# Varying a minibinder against a bacteriophage protein

The target, a bacteriophage protein from Yersiniaceae (possibly one domain of it): MRELKPNEQINRLSGAVKDMDCLSRQALSEIVAITDLLLHWMESPECYHHIDKVADALTLISYRAQETIDNVGREAESVGCEYVDHDRERRHAAAHQYKTGRGEHA

The starting 89-residue minibinder: SSSEKVKEVAKSFKEFSEKHKETIVDAARLFANRPPGASKESLVELLLELLKGAGYSEEFVDAVARAFKENPGFTFRDLYRVVEEAYNS

Folding the sequences together gives this model.
């Protein structure tokens, strides 16, 4: 990969920030809309005859949220700014050391 | 064309309030991004139940139902475009 000039790096970073802002705001607004509908429905006893539908709605929310996490992460990675969950990485590293140590003694 | 169909269907929605626009646009967008294995027919039923349960008028719920029933190939993307068109015209 060729080294980017400072102006090109700024343009790439600005574009990524704009894309991540758009992706996040749009998905969160959609999730707010669905959760508002669900919460209003749950004020009615009728909702509790349709728990399968509530679960379906929660599944849509989960899918959209995960899709957005992935898309935002790809944008950040594209400019070298990927978020890393350090606690999760520490847990993964600890588990790896355990497995590697056990394999080494086998 | 698809644009002319959206404008025609949008006429059914013009008499509804502004707060319908924001919620329906965002909800329809979420439904448009559904998991690949999710049935369109079951998700339309879910949307109609959500709207009815949330207290939307029978007239509005029926308008949404008719959009899907009377227009083969009508999608959740078409729905949020129809609602947007109704408030922008």
């Amino acid at each position: 990969m060729r080294e980017l000039k400072p102006n090109e790096q700024i343009n790439r970073l600005s574009g990524a920030v704009k894309d991540m802002d758009c992706l996040s705001r749009q998905a969160l607004s959609e999730i707010v809309a669905i959760t508002d509908l669900l919460l209003h429905w749950m004020e009615s006893p009728e909702c509790y005859h349709h728990i399968d539908k509530v679960a379906d709605a929660l599944t849509l929310i989960s899918y959209r949220a995960q899709e957005t996490i992935d898309n935002v992460g790809r944008e950040a990675e594209s400019v070298g700014c990927e978020y890393v969950d350090h606690d999760r990485e520490r847990r993964h590293a600890a588990a790896h050391q355990y497995k590697t140590g056990r394999g080494e003694h086998a | 064309s698809s644009s002319e169909k959206v404008k025609e269907v949008a006429k059914s929605f013009k008499e509804f309030s502004e707060k319908h626009k924001e919620t329906i646009v965002d909800a329809a967008r979420l439904f448009a991004n559904r998991p690949p294995g999710a049935s369109k027919e079951s998700l339309v039923e879910l949307l109609l139940e959500l709207l009815k349960g949330a207290g939307y008028s029978e007239e509005f719920v029926d308008a949404v139902a008719r959009a899907f029933k009377e227009n083969p190939g009508f999608t959740f993307r078409d729905l949020y475009r129809v609602v947007e068109e109704a408030y922008n015209s």

The target's site is mostly helical, with hydrophobic Ile34, Leu37, Leu38, Trp41 and Leu60 alongside charged Glu30, Lys53, Asp56 and Arg64. All structures and binding outcomes here are predicted by a model, not measured. Each trial modifies the parent, the best design so far.

## Trial 1

Binder Ala54, in helix 3, rests against target Leu37. What does Ala54Lys do?

Computed binding drops sharply, and the model cannot place the binder reliably. A long, charged side chain probably suits this hydrophobic contact poorly.

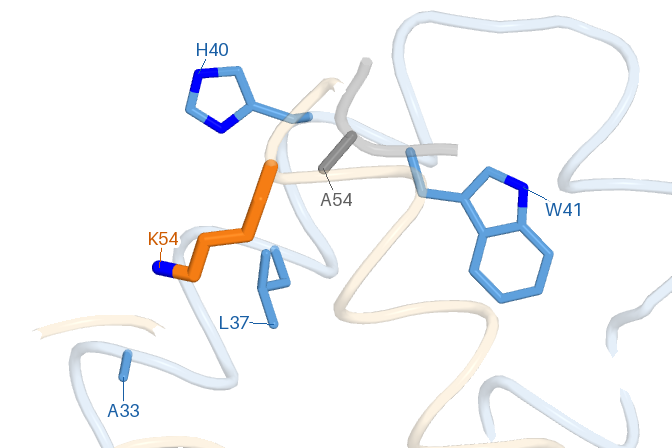
Ala54Lys overlaid on the parent's pose near target Leu37, His40 and Trp41, with the old side chain gray, the new one orange and target residues blue. In every panel, a dashed line is a polar contact in that particular model; only those that persist from model to model count as bonds in the text.

## Trial 2

Binder Ala27 grazes target Ala33, Ile34 and Leu37; Phe31 touches target Ile34 and Leu60; Glu45 pairs with target Lys53; and Ala54 meets target Leu37. How does Ala27Phe/Phe31Met/Glu45Tyr/Ala54Leu fare?

It ranks far lower, and the pose shifts. Binder Phe27 reaches target Ile34 and Leu37, and Tyr45 hydrogen-bonds to target His50, but the salt bridge is gone and binder Met31 and Leu54 lack stable contacts. Any of these changes could contribute.

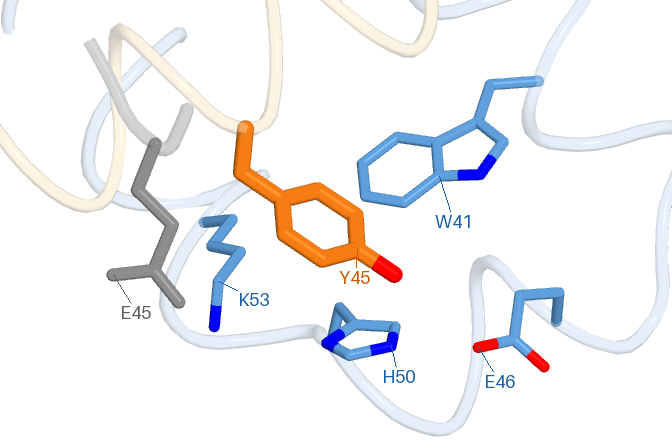
Glu45Tyr with target Trp41, His50 and Lys53.

## Trial 3

Binder Ala38 sits in a loop without lasting target contact. What follows from Ala38Leu?

It is predicted to improve binding and becomes the parent. The leucine lies against target Asp56, Thr59 and Leu60, probably covering surface that alanine cannot reach. Binder Ser42 also gains hydrogen bonds to target Lys53 and Asp56.

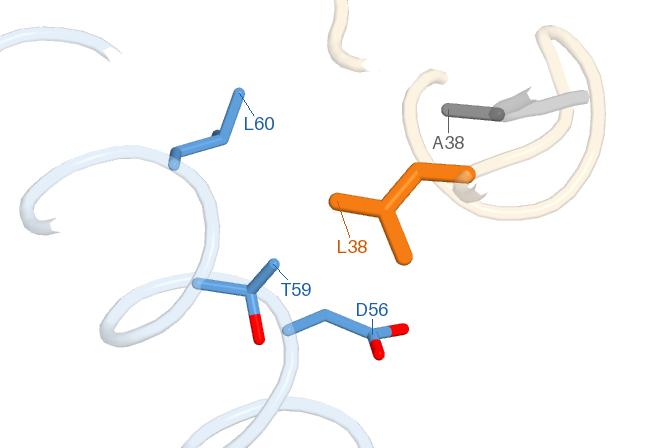
Ala38Leu with target Asp56, Thr59 and Leu60.

## Trial 4

Binder Asp26 hydrogen-bonds to target Ser29; Leu30 touches target Glu30, Ile34 and Arg64; Asn33 brushes target Tyr63, Arg64 and Glu67; and Glu49 meets target Trp41. Where does Asp26Asn/Leu30Gly/Asn33Arg/Glu49Asn rank?

About level with the parent, which stays. Binder Gly30 gives up most of its packing, while Arg33 forms a salt bridge with target Glu67, though close to the like-charged target Arg64. Gains and losses may cancel.

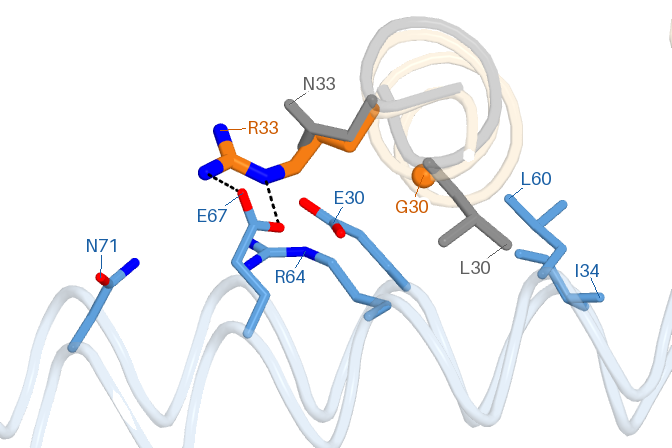
Asn33Arg and Leu30Gly with target Glu30, Ile34, Arg64 and Glu67.

## Trial 5

Binder Glu15, in helix 1, has no regular contact with the target. Does Glu15Lys matter?

Computed binding goes down. The lysine makes no lasting contact either, and although binder Pro36 leaves target Tyr63, the contacts do not clearly explain the result.

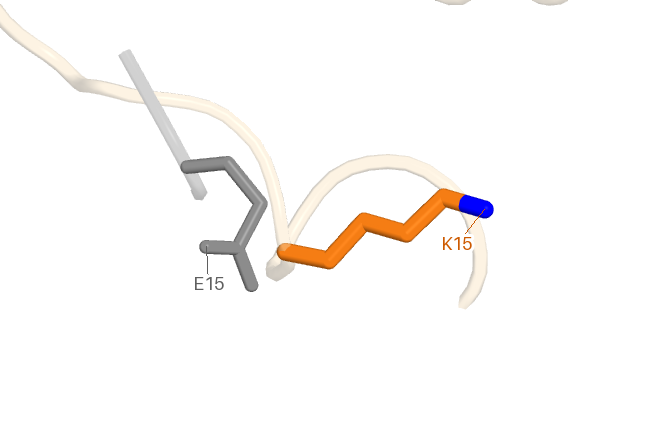
Glu15Lys, with the parent overlaid on the new pose and no target residue close enough to draw.

## Trial 6

Binder Arg29 pairs with target Glu30; Leu38 covers target Asp56, Thr59 and Leu60; Glu49 touches target Trp41; and Tyr56 skims target Leu37. What about Arg29Leu/Leu38Phe/Glu49Lys/Tyr56Arg?

The calculation strongly disfavors it. Binder Phe38 keeps the same neighbors, but the salt bridge at binder position 29 and both hydrogen bonds from binder Ser42 vanish. These polar losses may outweigh binder Lys49's added contact with target His50.

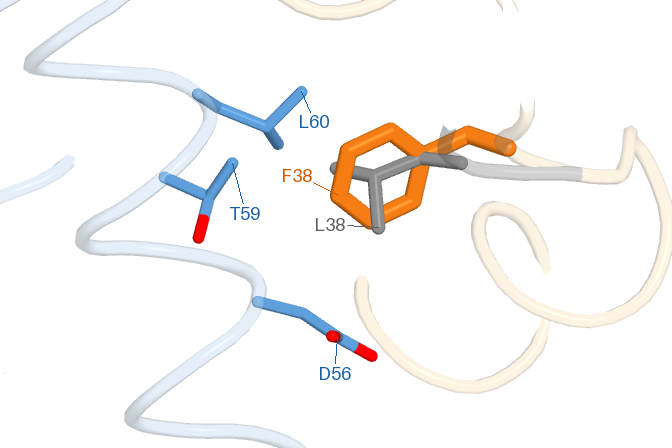
Leu38Phe with target Asp56, Thr59 and Leu60.

## Trial 7

Binder Ser12 lies outside the interface, Asp26 contacts target Ser29 and Glu30, Arg34 grazes target Tyr63, and Glu49 meets target Trp41. How does Ser12Ala/Asp26Asn/Arg34Ala/Glu49His compare?

It ranks higher and is the new parent. Binder His49 touches both target Trp41 and His50, while Asn26 keeps only target Ser29, without the hydrogen bond. Ring packing may help, as may removing a negative charge near target Glu30, but no change is isolated.

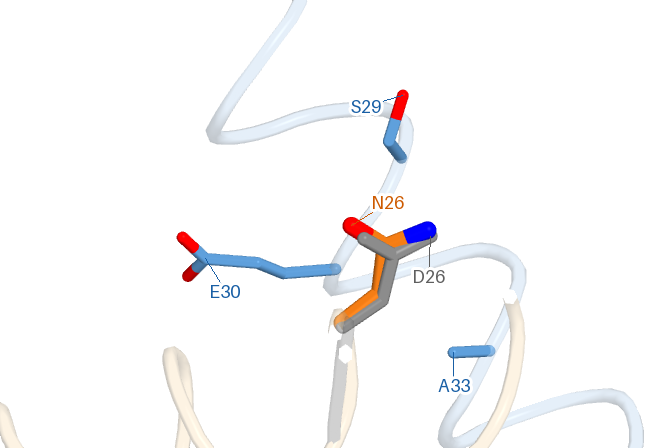
Asp26Asn with target Ser29, Glu30 and Ala33.

## Trial 8

Binder Leu30, in helix 2, nestles among target Glu30, Ile34, Leu60 and Arg64. What is the effect of Leu30Tyr?

It is predicted to impair binding. The tyrosine hydrogen-bonds to the backbone of target Ala57 and Ile61, but binder Phe31, Leu38 and Ser42 each lose a contact. The bulky ring may unsettle the surrounding fit.

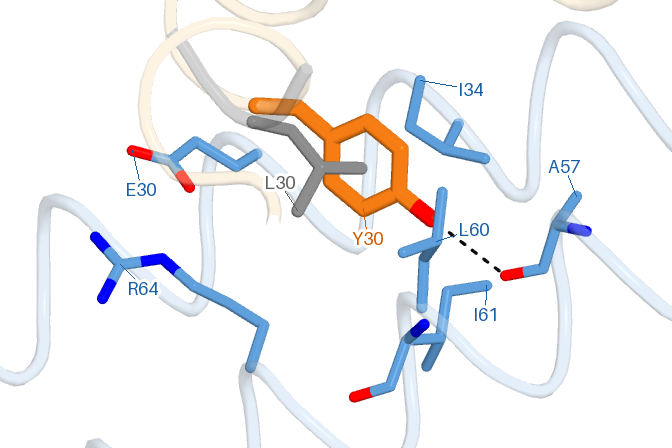
Leu30Tyr with target Ile34, Ala57, Leu60 and Ile61.

## Trial 9

Binder Leu46, in helix 3, lies against target Lys53, Asp56 and Ala57. How is Leu46Glu received?

The calculation disfavors it. Despite a hydrogen bond to the backbone of target Ala57, the glutamate sits near target Asp56. Repulsion and lost hydrophobic packing are likely costs.

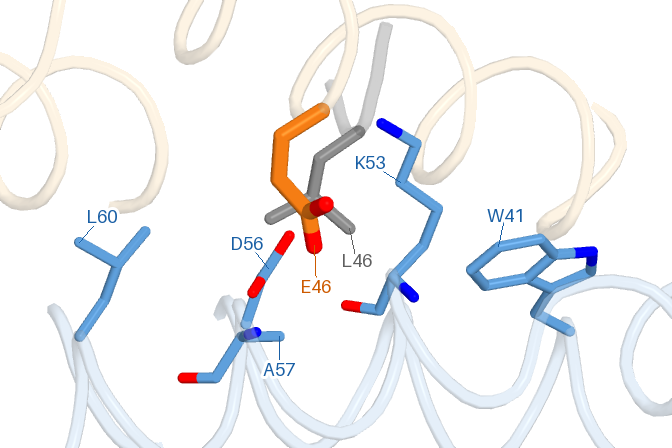
Leu46Glu with target Lys53, Asp56 and Ala57.

## Trial 10

Binder Ala27 and Ala34 only brush the target; Leu38 covers target Asp56, Thr59 and Leu60; and Ser42 hydrogen-bonds to target Lys53 and Asp56. What comes of Ala27Pro/Ala34Arg/Leu38Gly/Ser42Val?

The variant ranks much lower, with no dependable pose. Proline may disrupt helix 2, glycine removes the leucine's packing, and valine has no hydroxyl for hydrogen bonding. Their effects cannot be separated.

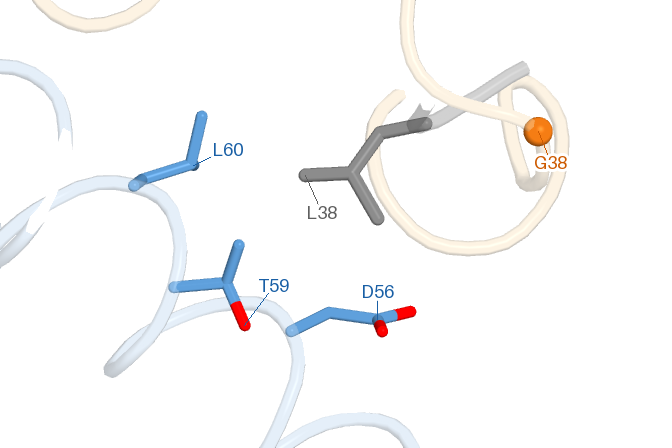
Leu38Gly overlaid on the parent's pose, with target Asp56, Thr59 and Leu60.

## Trial 11

Binder Thr23 touches target Ala33 and Leu37, which Ala27 also grazes; Leu46 meets target Lys53, Asp56 and Ala57; and Ala54 contacts target Leu37 and His40. How does Thr23Arg/Ala27Thr/Leu46His/Ala54Ile rank?

Far below the parent, with the binder's placement uncertain. Three larger side chains around target Leu37 may crowd it, and histidine may replace leucine poorly.

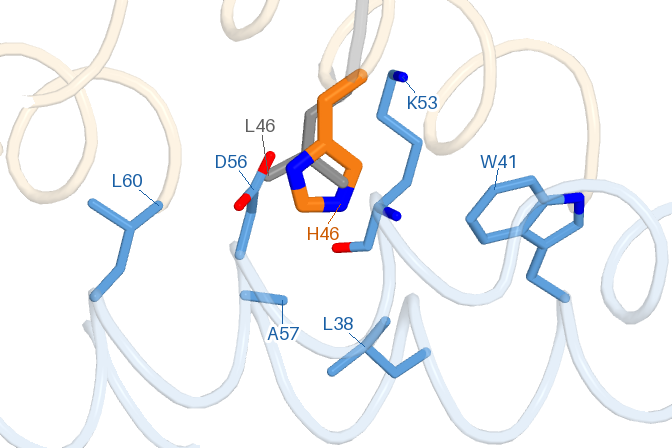
Leu46His with target Trp41, Lys53, Asp56 and Ala57.

## Trial 12

Binder Leu30 contacts target Ile34 and Leu60, among others; Ala34 and Pro35 lie by target Tyr63; and Leu46 rests on target Lys53, Asp56 and Ala57. What does Leu30Lys/Ala34Val/Pro35Leu/Leu46Phe bring?

Computed binding falls steeply, and no convincing complex emerges. Lysine beside hydrophobic residues and target Arg64 is one suspect; phenylalanine's bulk is another.

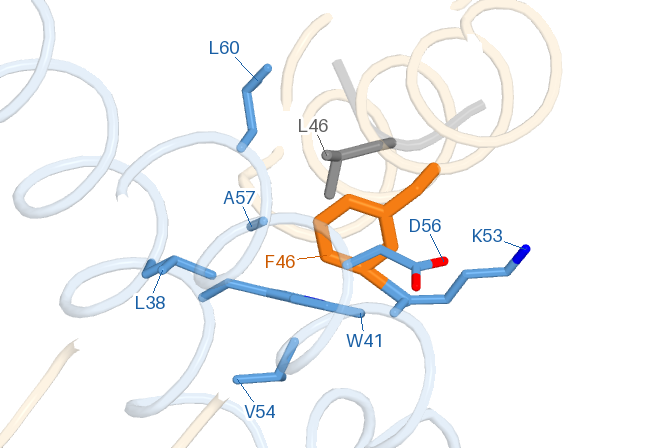
Leu46Phe with target Trp41, Lys53, Asp56 and Ala57.

## Trial 13

Binder Thr23 meets target Ala33 and Leu37; Asn26 touches target Ser29; Arg29 pairs with target Glu30; and Leu50 contacts target Ile34, Leu37, Leu38 and Trp41. Where does Thr23Ile/Asn26Gln/Arg29Tyr/Leu50Asn land?

It is predicted to impair binding greatly. Binder Gln26 gains a hydrogen bond to target Gln26, but Tyr29 cannot keep the salt bridge, and Asn50 loses target Ile34 and Leu38. A polar amide in this hydrophobic patch plausibly contributes.

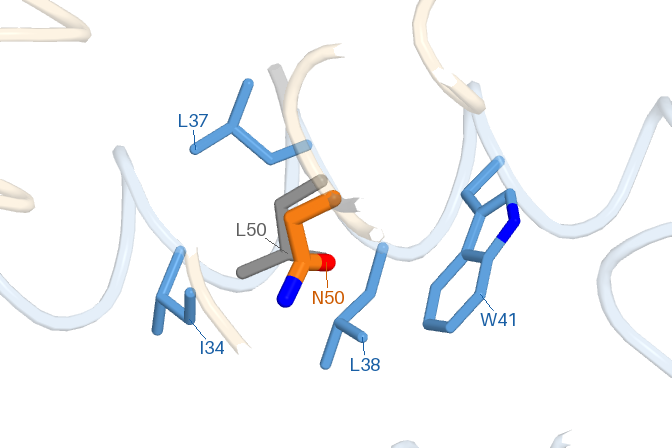
Leu50Asn with target Ile34, Leu37, Leu38 and Trp41.

## Trial 14

Binder Pro36, in a loop, has no persistent target contact in this parent. Does Pro36Lys make a difference?

Computed binding is essentially unchanged, so the parent stays. The lysine also makes no lasting contact, suggesting an exposed position.

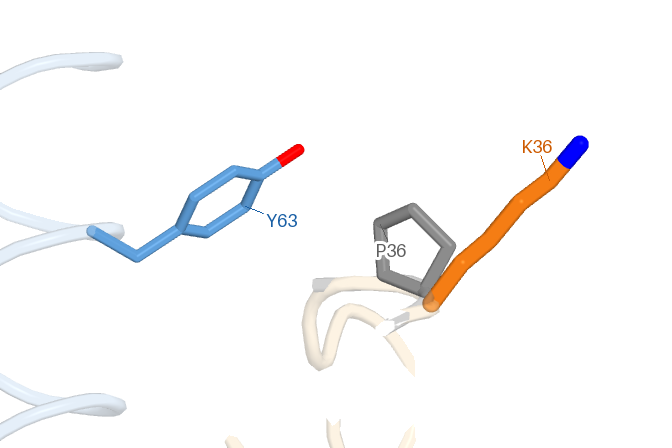
Pro36Lys with target Tyr63.

## Trial 15

Binder Arg29, in helix 2, forms a salt bridge with target Glu30. What happens with Arg29Asp?

The design ranks lower. Aspartate hydrogen-bonds to target Gln26 but puts a negative charge beside target Glu30, probably turning attraction into repulsion.

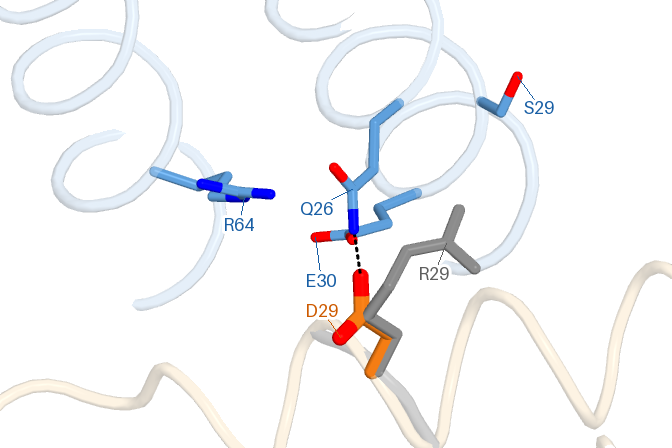
Arg29Asp with target Gln26, Ser29, Glu30 and Arg64.

## Trial 16

Binder Pro35, in a loop, leans on target Tyr63. How does Pro35Tyr do?

It ranks about the same and is not carried forward. The tyrosine adds contact with target Leu60, but binder Leu38 loses target Thr59 and Leu60, so one contact may simply replace another.

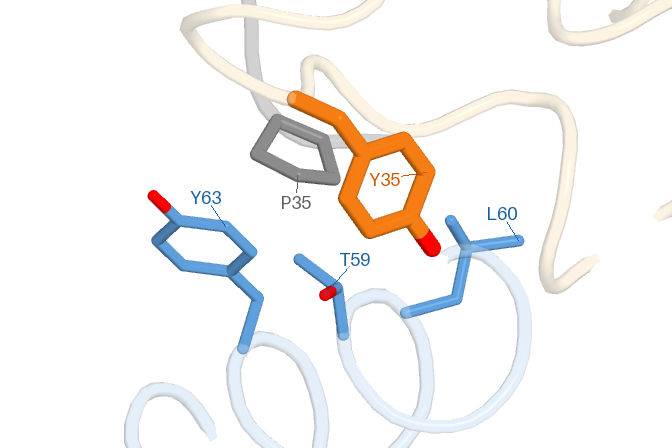
Pro35Tyr with target Thr59, Leu60 and Tyr63.

## Trial 17

Binder Leu30 touches target Glu30, Ile34, Leu60 and Arg64; Pro35 meets target Tyr63; His49 contacts target Trp41 and His50; and Ala54 lies by target Leu37 and His40. What results from Leu30Lys/Pro35Phe/His49Tyr/Ala54Gln?

It is heavily disfavored by the calculation, which finds no trustworthy pose. Lysine at binder position 30 and larger residues at 54 also appear in earlier steep declines, making them suspects, though neither is isolated here.

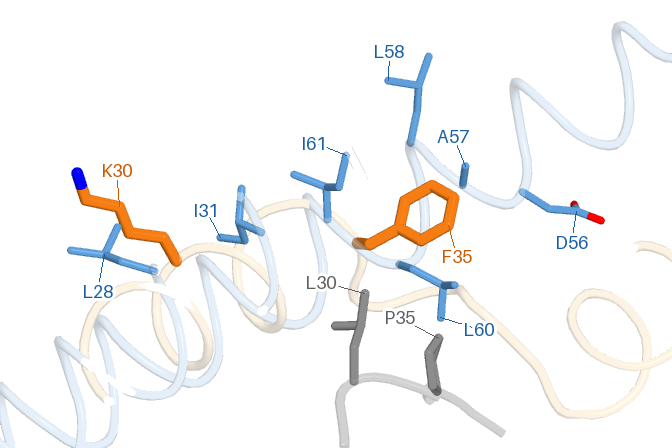
Leu30Lys and Pro35Phe overlaid on the parent's pose, with target residues including Ala57, Leu60 and Ile61.

## The final design and what the target wants

The best design is that of trial 7, carrying Ser12Ala/Asp26Asn/Arg34Ala/Ala38Leu/Glu49His: SSSEKVKEVAKAFKEFSEKHKETIVNAARLFANAPPGLSKESLVELLLHLLKGAGYSEEFVDAVARAFKENPGFTFRDLYRVVEEAYNS

It ranks far above the start, with a confidently predicted interface.

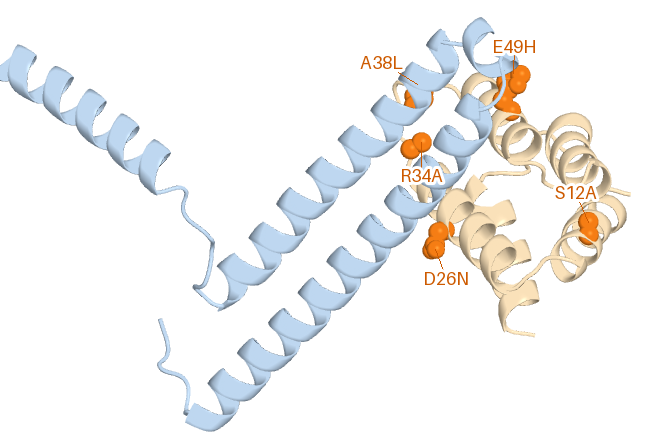
The final complex, with the target pale blue, the binder pale orange and side chains that differ from the start as orange spheres.

The predictions favor leucines at the heart of the interface: binder Leu50 against target Ile34, Leu37, Leu38 and Trp41; Leu46 against target Ala57; and Leu30, Leu38 and Leu43, with Phe31, around target Leu60. Leucine at binder position 38 is the only change favored on its own. Position 30 tolerates glycine in one combination, so its packing may be replaceable.

The favored design also has complementary polar contacts: binder Arg29 with target Glu30, Glu45 with target Lys53, and Ser42 with target Lys53 and Asp56. Binder Asn26 and His49 are supported only as part of a group, while positions 35 and 36 each tolerate a substitution.

The predictions argue for keeping binder position 54 small, and against acidic residues at 29 or 46, tyrosine at 30 and lysine at 15. A new hydrogen bond does not ensure better computed binding when it costs neighboring packing or brings like charges together.